The surface covered on the target is a mixed one: an acidic edge, a run of small and greasy strand residues, and loops rich in proline and aromatic side chains. The target was the chemotaxis protein CheW from Betaproteobacteria, which couples receptors to the kinase CheA in bacterial chemotaxis. Every structure and every effect on binding reported here was computed with a structure prediction model, not measured, so whether any of these designs really binds is unknown.

Target sequence: MTANTIEQASLHEYLAYSLGEEGFAVDILKVREIRGYEPPTRIAGAPAHIRGVIDLRGTIVPIVDMRIHAGFANPKLDDSTVVIILDLGQRMVGMVVDGVSDVMRIGAKDIRPVPEMNGFDADYLTGLATHDGAMLMVVDVAALFRTMAGTAAVAEAA

Starting binder sequence: SLLNMSDEEWEEMVEELKEEMQEIKEEMAEIIEELADEPEDDEEEEELMRELRKKLLRLMYVRNLYRQAERKLNRQ

In silico complex, binder last:
Amino acid sequence: MTANTIEQASLHEYLAYSLGEEGFAVDILKVREIRGYEPPTRIAGAPAHIRGVIDLRGTIVPIVDMRIHAGFANPKLDDSTVVIILDLGQRMVGMVVDGVSDVMRIGAKDIRPVPEMNGFDADYLTGLATHDGAMLMVVDVAALFRTMAGTAAVAEAA
Amino acid sequence: SLLNMSDEEWEEMVEELKEEMQEIKEEMAEIIEELADEPEDDEEEEELMRELRKKLLRLMYVRNLYRQAERKLNRQ
Repeated sequence: MTANTIEQASLHEYLAYSLGEEGFAVDILKVREIRGYEPPTRIAGAPAHIRGVIDLRGTIVPIVDMRIHAGFANPKLDDSTVVIILDLGQRMVGMVVDGVSDVMRIGAKDIRPVPEMNGFDADYLTGLATHDGAMLMVVDVAALFRTMAGTAAVAEAA
Repeated sequence: SLLNMSDEEWEEMVEELKEEMQEIKEEMAEIIEELADEPEDDEEEEELMRELRKKLLRLMYVRNLYRQAERKLNRQ
């Protein structure tokens, strides 16, 4: 009972990250570590949003640039650029984002369902919330990377 | 036409779209906070959700235009 109770209590904690001026939140339990961006090993033929792979203690982890995936024109690499290493259970993925801000608690009542958008594809967005008056989009990263082109193939090729 | 806009015209469009996105996001944050304060009844909650949906759709449309305009500005 105690392990499940502790795990359920922490399901309300999120890591906030940014892509440009847009804010997102990911379940902190999916986050394995956060590190500054360093160029990964490039993989020939990979889609543009796949920066490459790293070897994380024997595990090959694809590094996905979320700014490129989201269609930003000129993603910057500076001191705020970070890689969020995600543990998705059967595999790990690193996502490159413009910055992270904080770990925050967001109550279930403060996360609103994403309204239906008539075929506008965002099934990986699971909620809308606010923090300090600014909107955050809550992301199911397992769902996001399950459907994203190239991440499984690049991990297998490496 | 949009294909022959000057760098200044593209830059102005990018800034206008950026401002519109910010306004929409602020309005959405207000609606989300009103929903968190528990509306009086189901009809009020449904109205707020419909308004939120409308703004989310507008935000996604404006965001796509912003990204297209930004790409054209950076290619010039």

The binder was a minibinder of 76 residues that met CheW with two helices. In the starting design, helix 1 laid Ile32 across the target's Arg112, Leu128, Ala129, Thr130 and Met135, while Lys25 hydrogen-bonded to the backbone of the target's Glu21. On helix 2, Leu52, Arg53, Leu56, Leu57 and Met60 covered the loop from Pro115 to Phe120 of the target. Further along, Arg63 and Arg67 paired with the target's Glu22, and Glu70 and Arg71 reached the loop around Gly71 and Ala73. This design was the first reference.

## Round 1: L35Y and L59I

From what the model said, L35Y on helix 1 together with L59I on helix 2 likely diminished binding. In the reference, Leu35 rested against the target's Arg112, and Leu59 only grazed Met135. The model gave no reliable placement for the variant, so its new contacts could not be read. The bulkier, more polar tyrosine may have suited the spot beside Arg112 poorly, but the two substitutions were not separated. The reference stood.

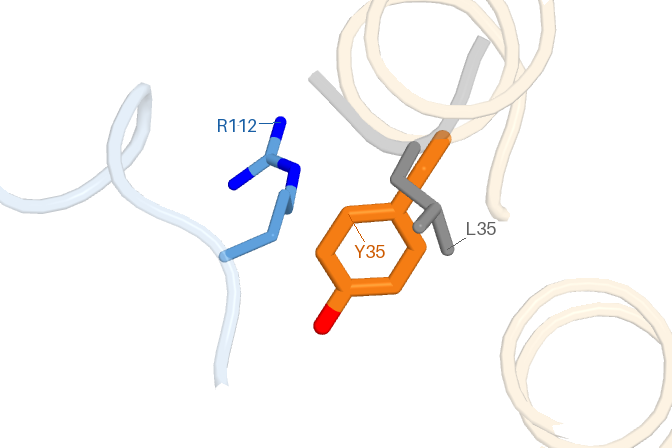
L35Y beside the target's Arg112, with the old side chain in gray, the new one in orange and the target residue in blue. Dashes in these pictures mark polar contacts in a single prediction; a bond that most other predictions lack is treated as absent in the text.

## Round 2: E45D and L59S

Per the model, binding after E45D and L59S, both on helix 2, moved downward relative to the reference. Glu45 had made slight contact with the target's Arg112, and Leu59 had only grazed Met135. Aspartate keeps the negative charge on a shorter side chain, whereas serine replaces a greasy side chain with a small polar one. With no trustworthy pose for the pair, the contacts did not show which change mattered. The reference was unchanged.

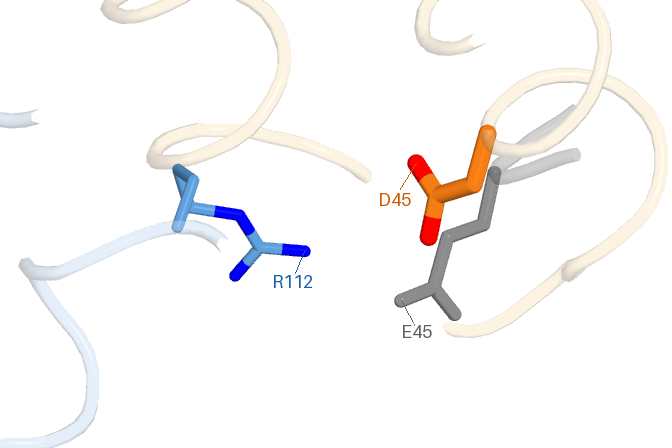
E45D near the target's Arg112.

## Round 3: A29W and R67E

What happened to predicted binding with A29W on helix 1 and R67E on helix 2 was that it went down. Ala29 had sat lightly against the target's Thr130, Gly133 and Met135. Arg67 had done more: it formed a salt bridge with Glu22, hydrogen-bonded to the backbone of Ala70, and lay against Ala70 and Phe72. Glutamate reverses the charge facing Glu22, a likely source of repulsion, though the large tryptophan could also have contributed. The reference was kept.

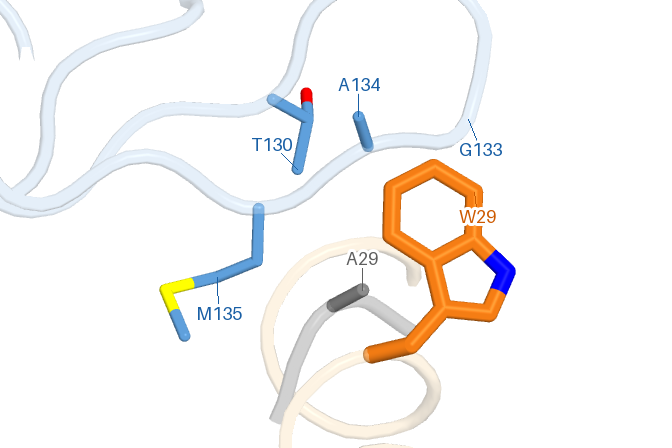
A29W among the target's Thr130, Gly133, Ala134 and Met135.

## Round 4: L52N and R53M

Logged L52N and R53M, neighbors on helix 2. Predicted affinity for the target: worsened. Leu52 had covered the target's Pro115 and Leu128. Arg53 had also lain on Pro115 while hydrogen-bonding to the backbone of Glu116. The variant's interface could not be placed with confidence. Putting polar asparagine where leucine had met greasy residues probably cost something, but the part played by R53M remained open. The earlier reference carried on.

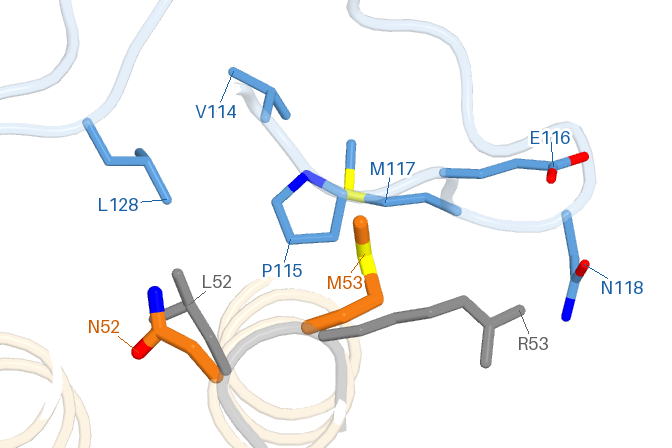
L52N and R53M, laid onto the earlier design's pose, near the target's Val114, Pro115, Glu116, Met117, Asn118 and Leu128.

## Round 5: D37E

From what the model said, D37E on helix 1 likely had no effect on binding. Asp37 had no steady contact with the target, and neither did Glu37. The substitution kept the negative charge and merely lengthened the side chain, so a flat result is what one would expect from a position outside the interface. The reference remained as it was.

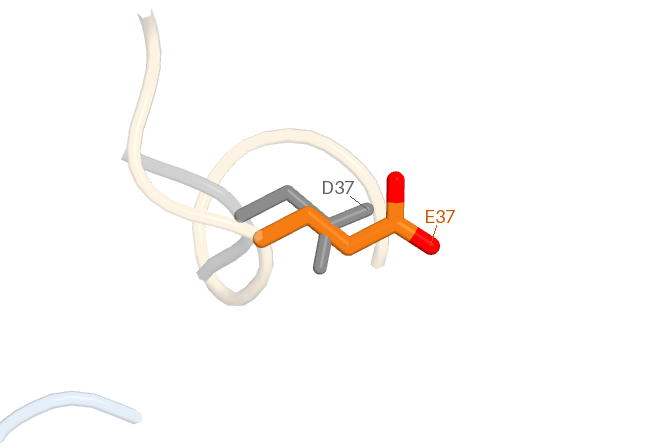
D37E on helix 1, where no target residue is close enough to be drawn.

## Round 6: I32K and E45R

Per the model, binding after I32K on helix 1 and E45R on helix 2, relative to the reference, moved downward. Ile32 had been a central contact, covering the target's Arg112, Leu128, Ala129, Thr130 and Met135. Glu45 had lightly touched Arg112. Both new side chains brought positive charge close to the target's own arginine, which likely worked against the interface. The variant's pose was too uncertain to confirm this, and the reference stayed in place.

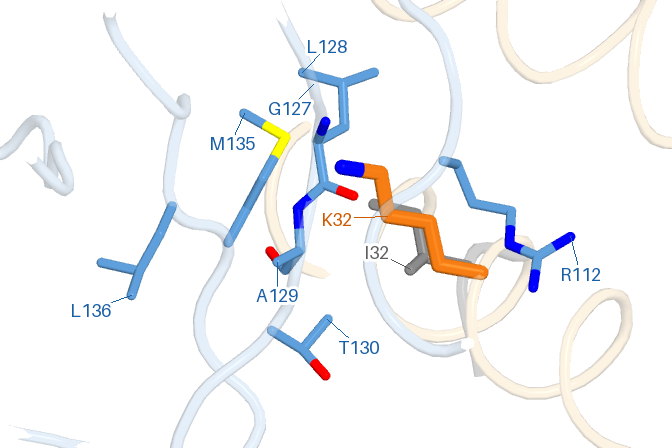
I32K, laid onto the earlier design's pose, near the target's Arg112, Gly127, Leu128, Ala129, Thr130, Met135 and Leu136.

## Round 7: K25H and N74I

What happened to predicted binding with K25H on helix 1 and N74I on helix 2 was that it stayed about where it was. Lys25 had hydrogen-bonded to the backbone of the target's Glu21 and covered Met135; His25 lost that hydrogen bond, kept Met135 and gained contact with Glu22. Ile74 settled on the target's Ala73, which Asn74 had only brushed. The losses and gains may have offset each other. Neither substitution was carried forward.

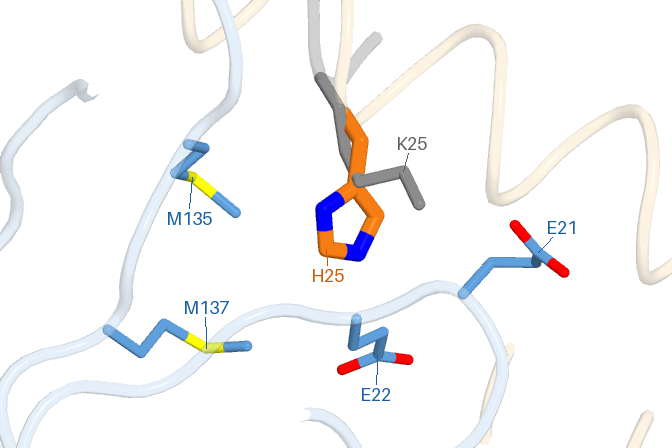
K25H near the target's Glu21, Glu22, Met135 and Met137.

## Round 8: I32L and L59Y

Logged I32L on helix 1 and L59Y on helix 2. Predicted affinity for the target: maintained, near enough. Leu32 still covered the target's Arg112, Leu128 and Thr130 but gave up Ala129 and Met135. Tyr59 moved into contact with Glu22 and hydrogen-bonded to it, while the binder's Arg67 lost its contact with Ala70. Leucine and isoleucine are similar in size and greasiness, which probably explains why the swap at 32 was tolerated. The reference did not change.

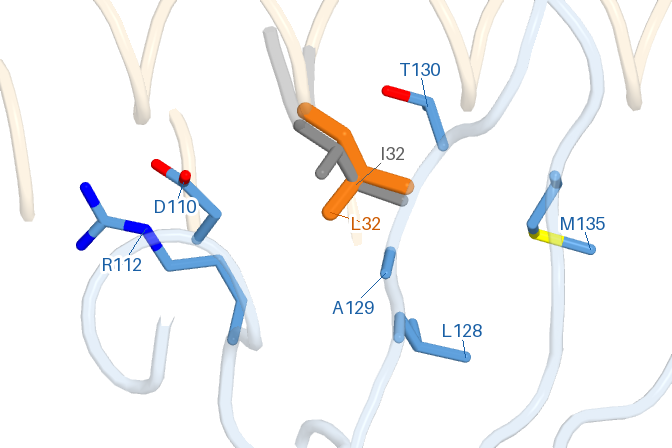
I32L near the target's Asp110, Arg112, Leu128, Ala129, Thr130 and Met135.

## Round 9: L59Y

From what the model said, L59Y on its own likely had no real effect on binding. Leu59, on helix 2, had only skimmed the target's Met135; Tyr59 lay against Glu22 instead, this time without a hydrogen bond. One modest contact appears to have been traded for another. Leu59 therefore stayed in the reference.

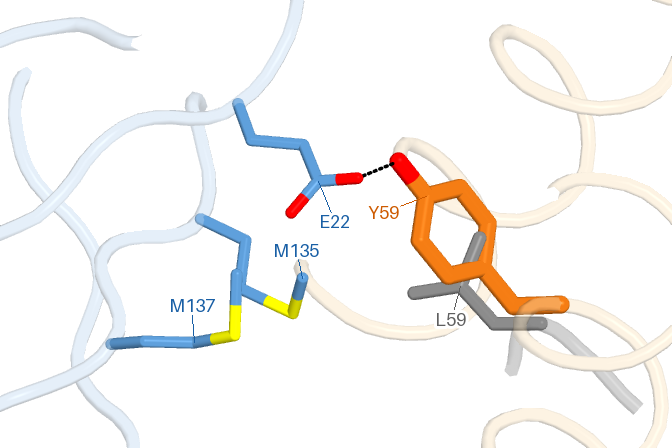
L59Y near the target's Glu22, Met135 and Met137.

## Round 10: E33H and E70M

Per the model, binding after E33H on helix 1 and E70M on helix 2, relative to the reference, moved downward. Glu33 had rested on the target's Thr130, and Glu70 on Ala73. Both substitutions removed a negative charge, but neither glutamate had been paired with a positive target residue, so the known contacts do not explain the drop. The model offered no dependable pose for the variant. The reference held.

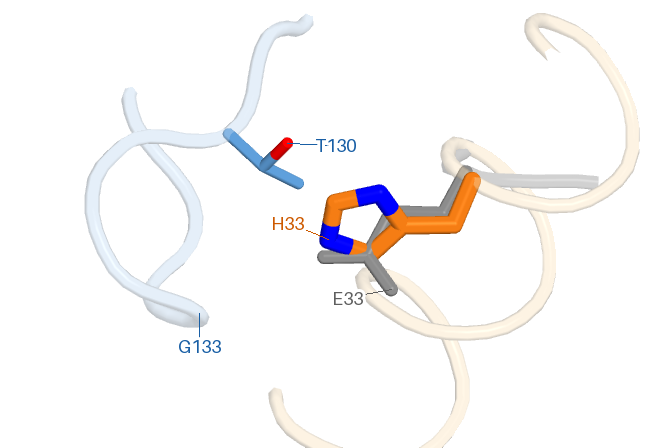
E33H near the target's Thr130 and Gly133.

## Round 11: L56S

What happened to predicted binding with L56S was that it went down. Leu56, on helix 2, had covered the target's Met117. No confident placement emerged with Ser56. Because this was the only substitution, the loss can be assigned to it: serine is small and polar, and it likely could not replace leucine's greasy contact with methionine. Leu56 was retained.

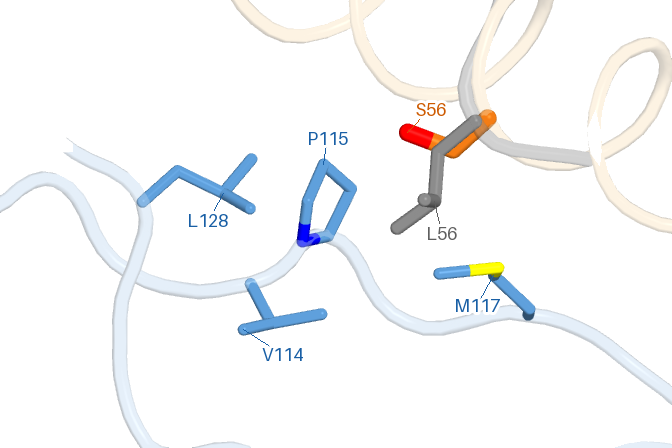
L56S near the target's Val114, Pro115, Met117 and Leu128.

## Round 12: I32Q and A36E

Logged I32Q and A36E, one turn apart on helix 1. Predicted affinity for the target: worsened. Ile32 had covered the target's Arg112, Leu128, Ala129, Thr130 and Met135, while Ala36 had merely brushed Lys109 and Asp110. Polar glutamine was probably a poor replacement for isoleucine on that largely greasy patch. The effect of Glu36 could not be isolated, and the pose was unreliable. The reference continued.

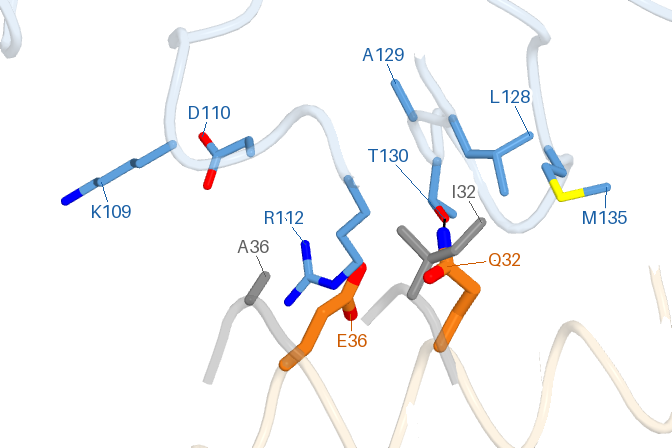
I32Q and A36E near the target's Lys109, Asp110, Arg112, Leu128, Ala129, Thr130 and Met135.

## Round 13: Q22R and A36I

From what the model said, Q22R and A36I, both on helix 1, likely enhanced binding. Gln22 had only skimmed the target's Glu21; Arg22 formed a salt bridge with it. Ala36 had touched Lys109 and Asp110 lightly, whereas the larger Ile36 lay firmly against Asp110 and Arg112. Opposite charge at one site and added bulk at the other are both plausible reasons, but the pair was not split. Both substitutions entered the reference.

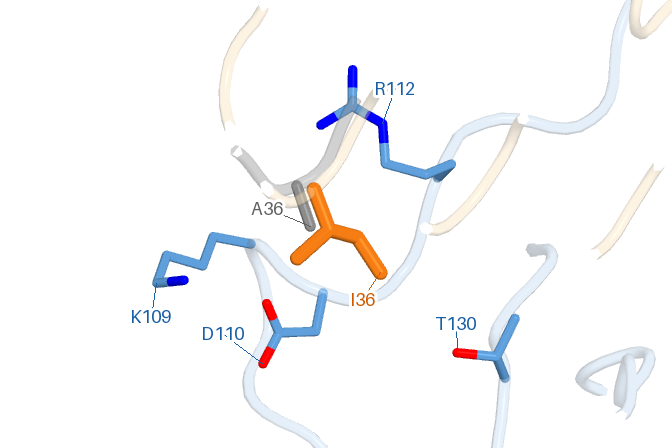
A36I near the target's Lys109, Asp110, Arg112 and Thr130.

## Round 14: K25R

Per the model, binding after K25R on helix 1, relative to the reference, moved upward. Lys25 had hydrogen-bonded to the backbone of the target's Glu21 and covered Met135. Arg25 kept Met135, lay against Glu21 and Glu22, and formed salt bridges with both. This was a single substitution, so the gain was its own, likely because arginine paired its charge with the acidic edge. Arg25 joined the reference.

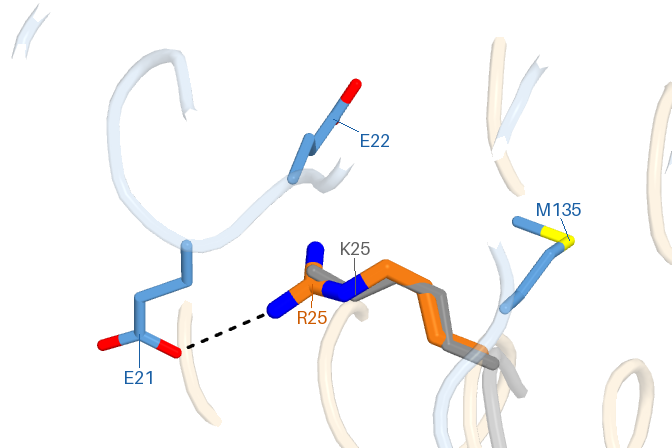
K25R near the target's Glu21, Glu22 and Met135.

## Round 15: I32L, R53N and Y66W

What happened to predicted binding with I32L on helix 1 and R53N and Y66W on helix 2 was that it went up by a large margin. Leu32 kept the greasy patch and added the target's Arg112. Asn53 stayed on Pro115 but lost the hydrogen bond to the backbone of Glu116. Tyr66 had made no steady contact; Trp66 covered Gly71 and Phe72. That new aromatic contact may have helped, though no substitution was tested alone here. All three were carried forward.

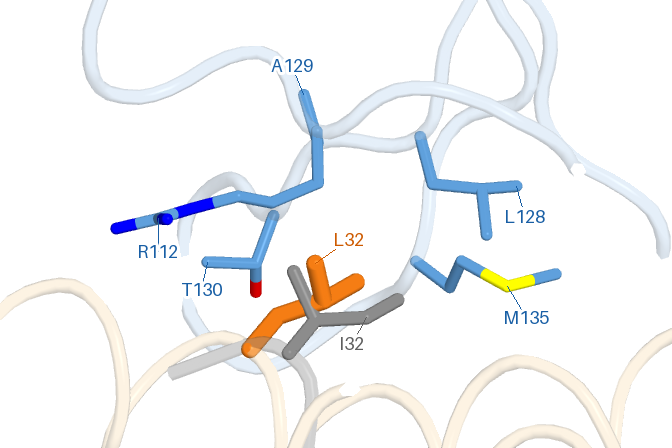
I32L near the target's Arg112, Leu128, Ala129, Thr130 and Met135.

## Round 16: R25H, L52I and M60L

Logged R25H on helix 1 with L52I and M60L on helix 2. Predicted affinity for the target: worsened, and severely. Arg25 had paired with the target's Glu21 and lain against Glu22 and Met135. Leu52 had covered Leu128, and Met60 had covered Phe120. Losing the arginine's firm positive charge probably hurt, but the other two changes were mild in character and their share is unknown. The variant had no credible pose. The reference survived intact.

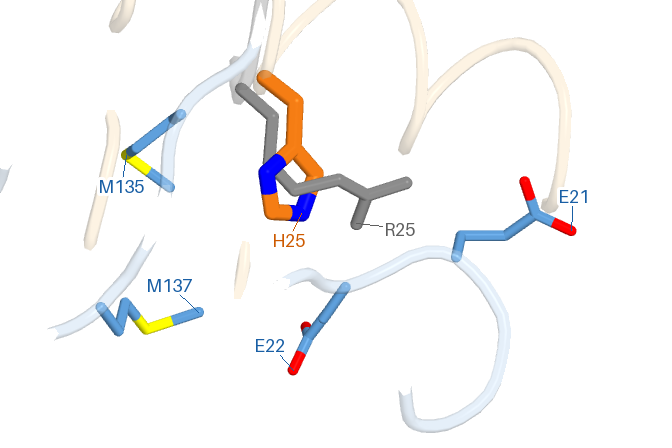
R25H near the target's Glu21, Glu22, Met135 and Met137.

## Round 17: E70Q

From what the model said, E70Q on helix 2 likely had no appreciable effect on binding. Glu70 had rested on the target's Ala73; Gln70 made only faint contact with Gly71, Phe72 and Ala73. A hydrogen bond between the binder's Asn74 and the target's Asn74 also disappeared. Glutamine is close to glutamate in size but uncharged, so the charge at this position was probably not critical. Glu70 stayed in the reference.

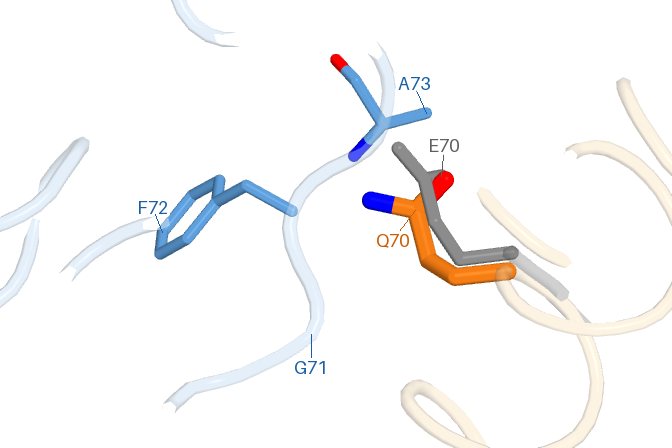
E70Q near the target's Gly71, Phe72 and Ala73.

## Round 18: I36D and L59Y

Per the model, binding after I36D on helix 1 and L59Y on helix 2, relative to the reference, moved upward. Ile36 had lain against the target's Asp110. Asp36 stayed there despite the like charge and formed a salt bridge with Arg112, which likely compensated. Tyr59 hydrogen-bonded to Glu22, where Leu59 had only grazed Met135. L59Y alone had been neutral in an earlier reference, but I36D was never tested by itself. Both substitutions were adopted.

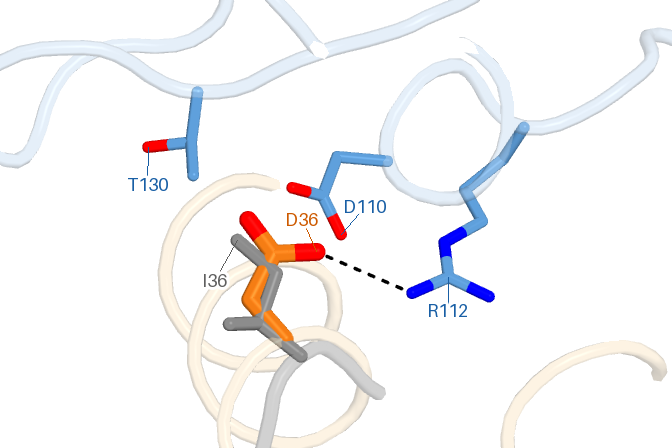
I36D near the target's Asp110, Arg112 and Thr130.

## The final design

The design from round 18 was the best overall, with predicted binding far stronger than that of the start. It carried Q22R, K25R, I32L, A36D, R53N, L59Y and Y66W, and the model placed its interface with confidence.

Final binder sequence: SLLNMSDEEWEEMVEELKEEMREIREEMAEILEELDDEPEDDEEEEELMRELNKKLLRYMYVRNLWRQAERKLNRQ

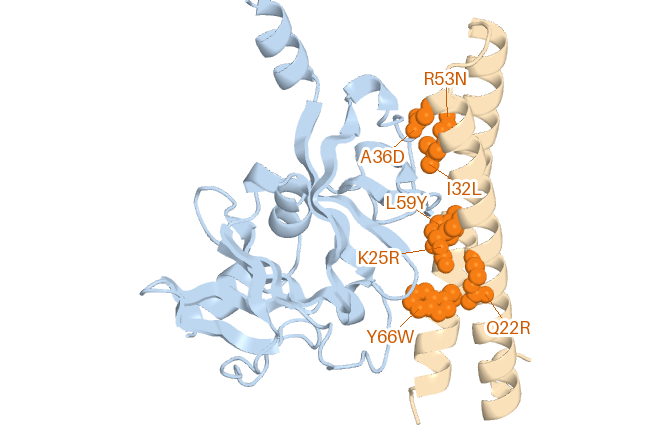
The whole final complex, with the target in pale blue, the binder in pale orange and the side chains that differ from the start as orange spheres.

## What this target wants from a binder

The predictions favored positive charge on helix 1 facing the target's Glu21 and Glu22. Arginine at 25 has the clearest support, since it improved on lysine alone; arginine at 22 arrived with another change. On helix 2, Arg63 also paired with Glu22 in the final model. Reversing the charge at 67 is best avoided, although that test included a second substitution.

Position 32 called for a greasy side chain over Leu128, Ala129, Thr130 and Met135. Leucine and isoleucine both served, while lysine and glutamine appeared only in weaker pairs. Leucine at 56 should stay greasy, as serine alone weakened predicted binding. Leucine at 52 probably should too, though its replacements were always tested in company.

Near Arg112, position 36 accepted isoleucine and then aspartate in improved combinations, so contact with that arginine seems useful; glutamate there featured in a weaker pair. Tryptophan at 66, over Gly71 and Phe72, came with the largest gain but was not isolated. Positions 37, 59 and 70 tolerated the single changes tried, and effort there is predicted to matter less.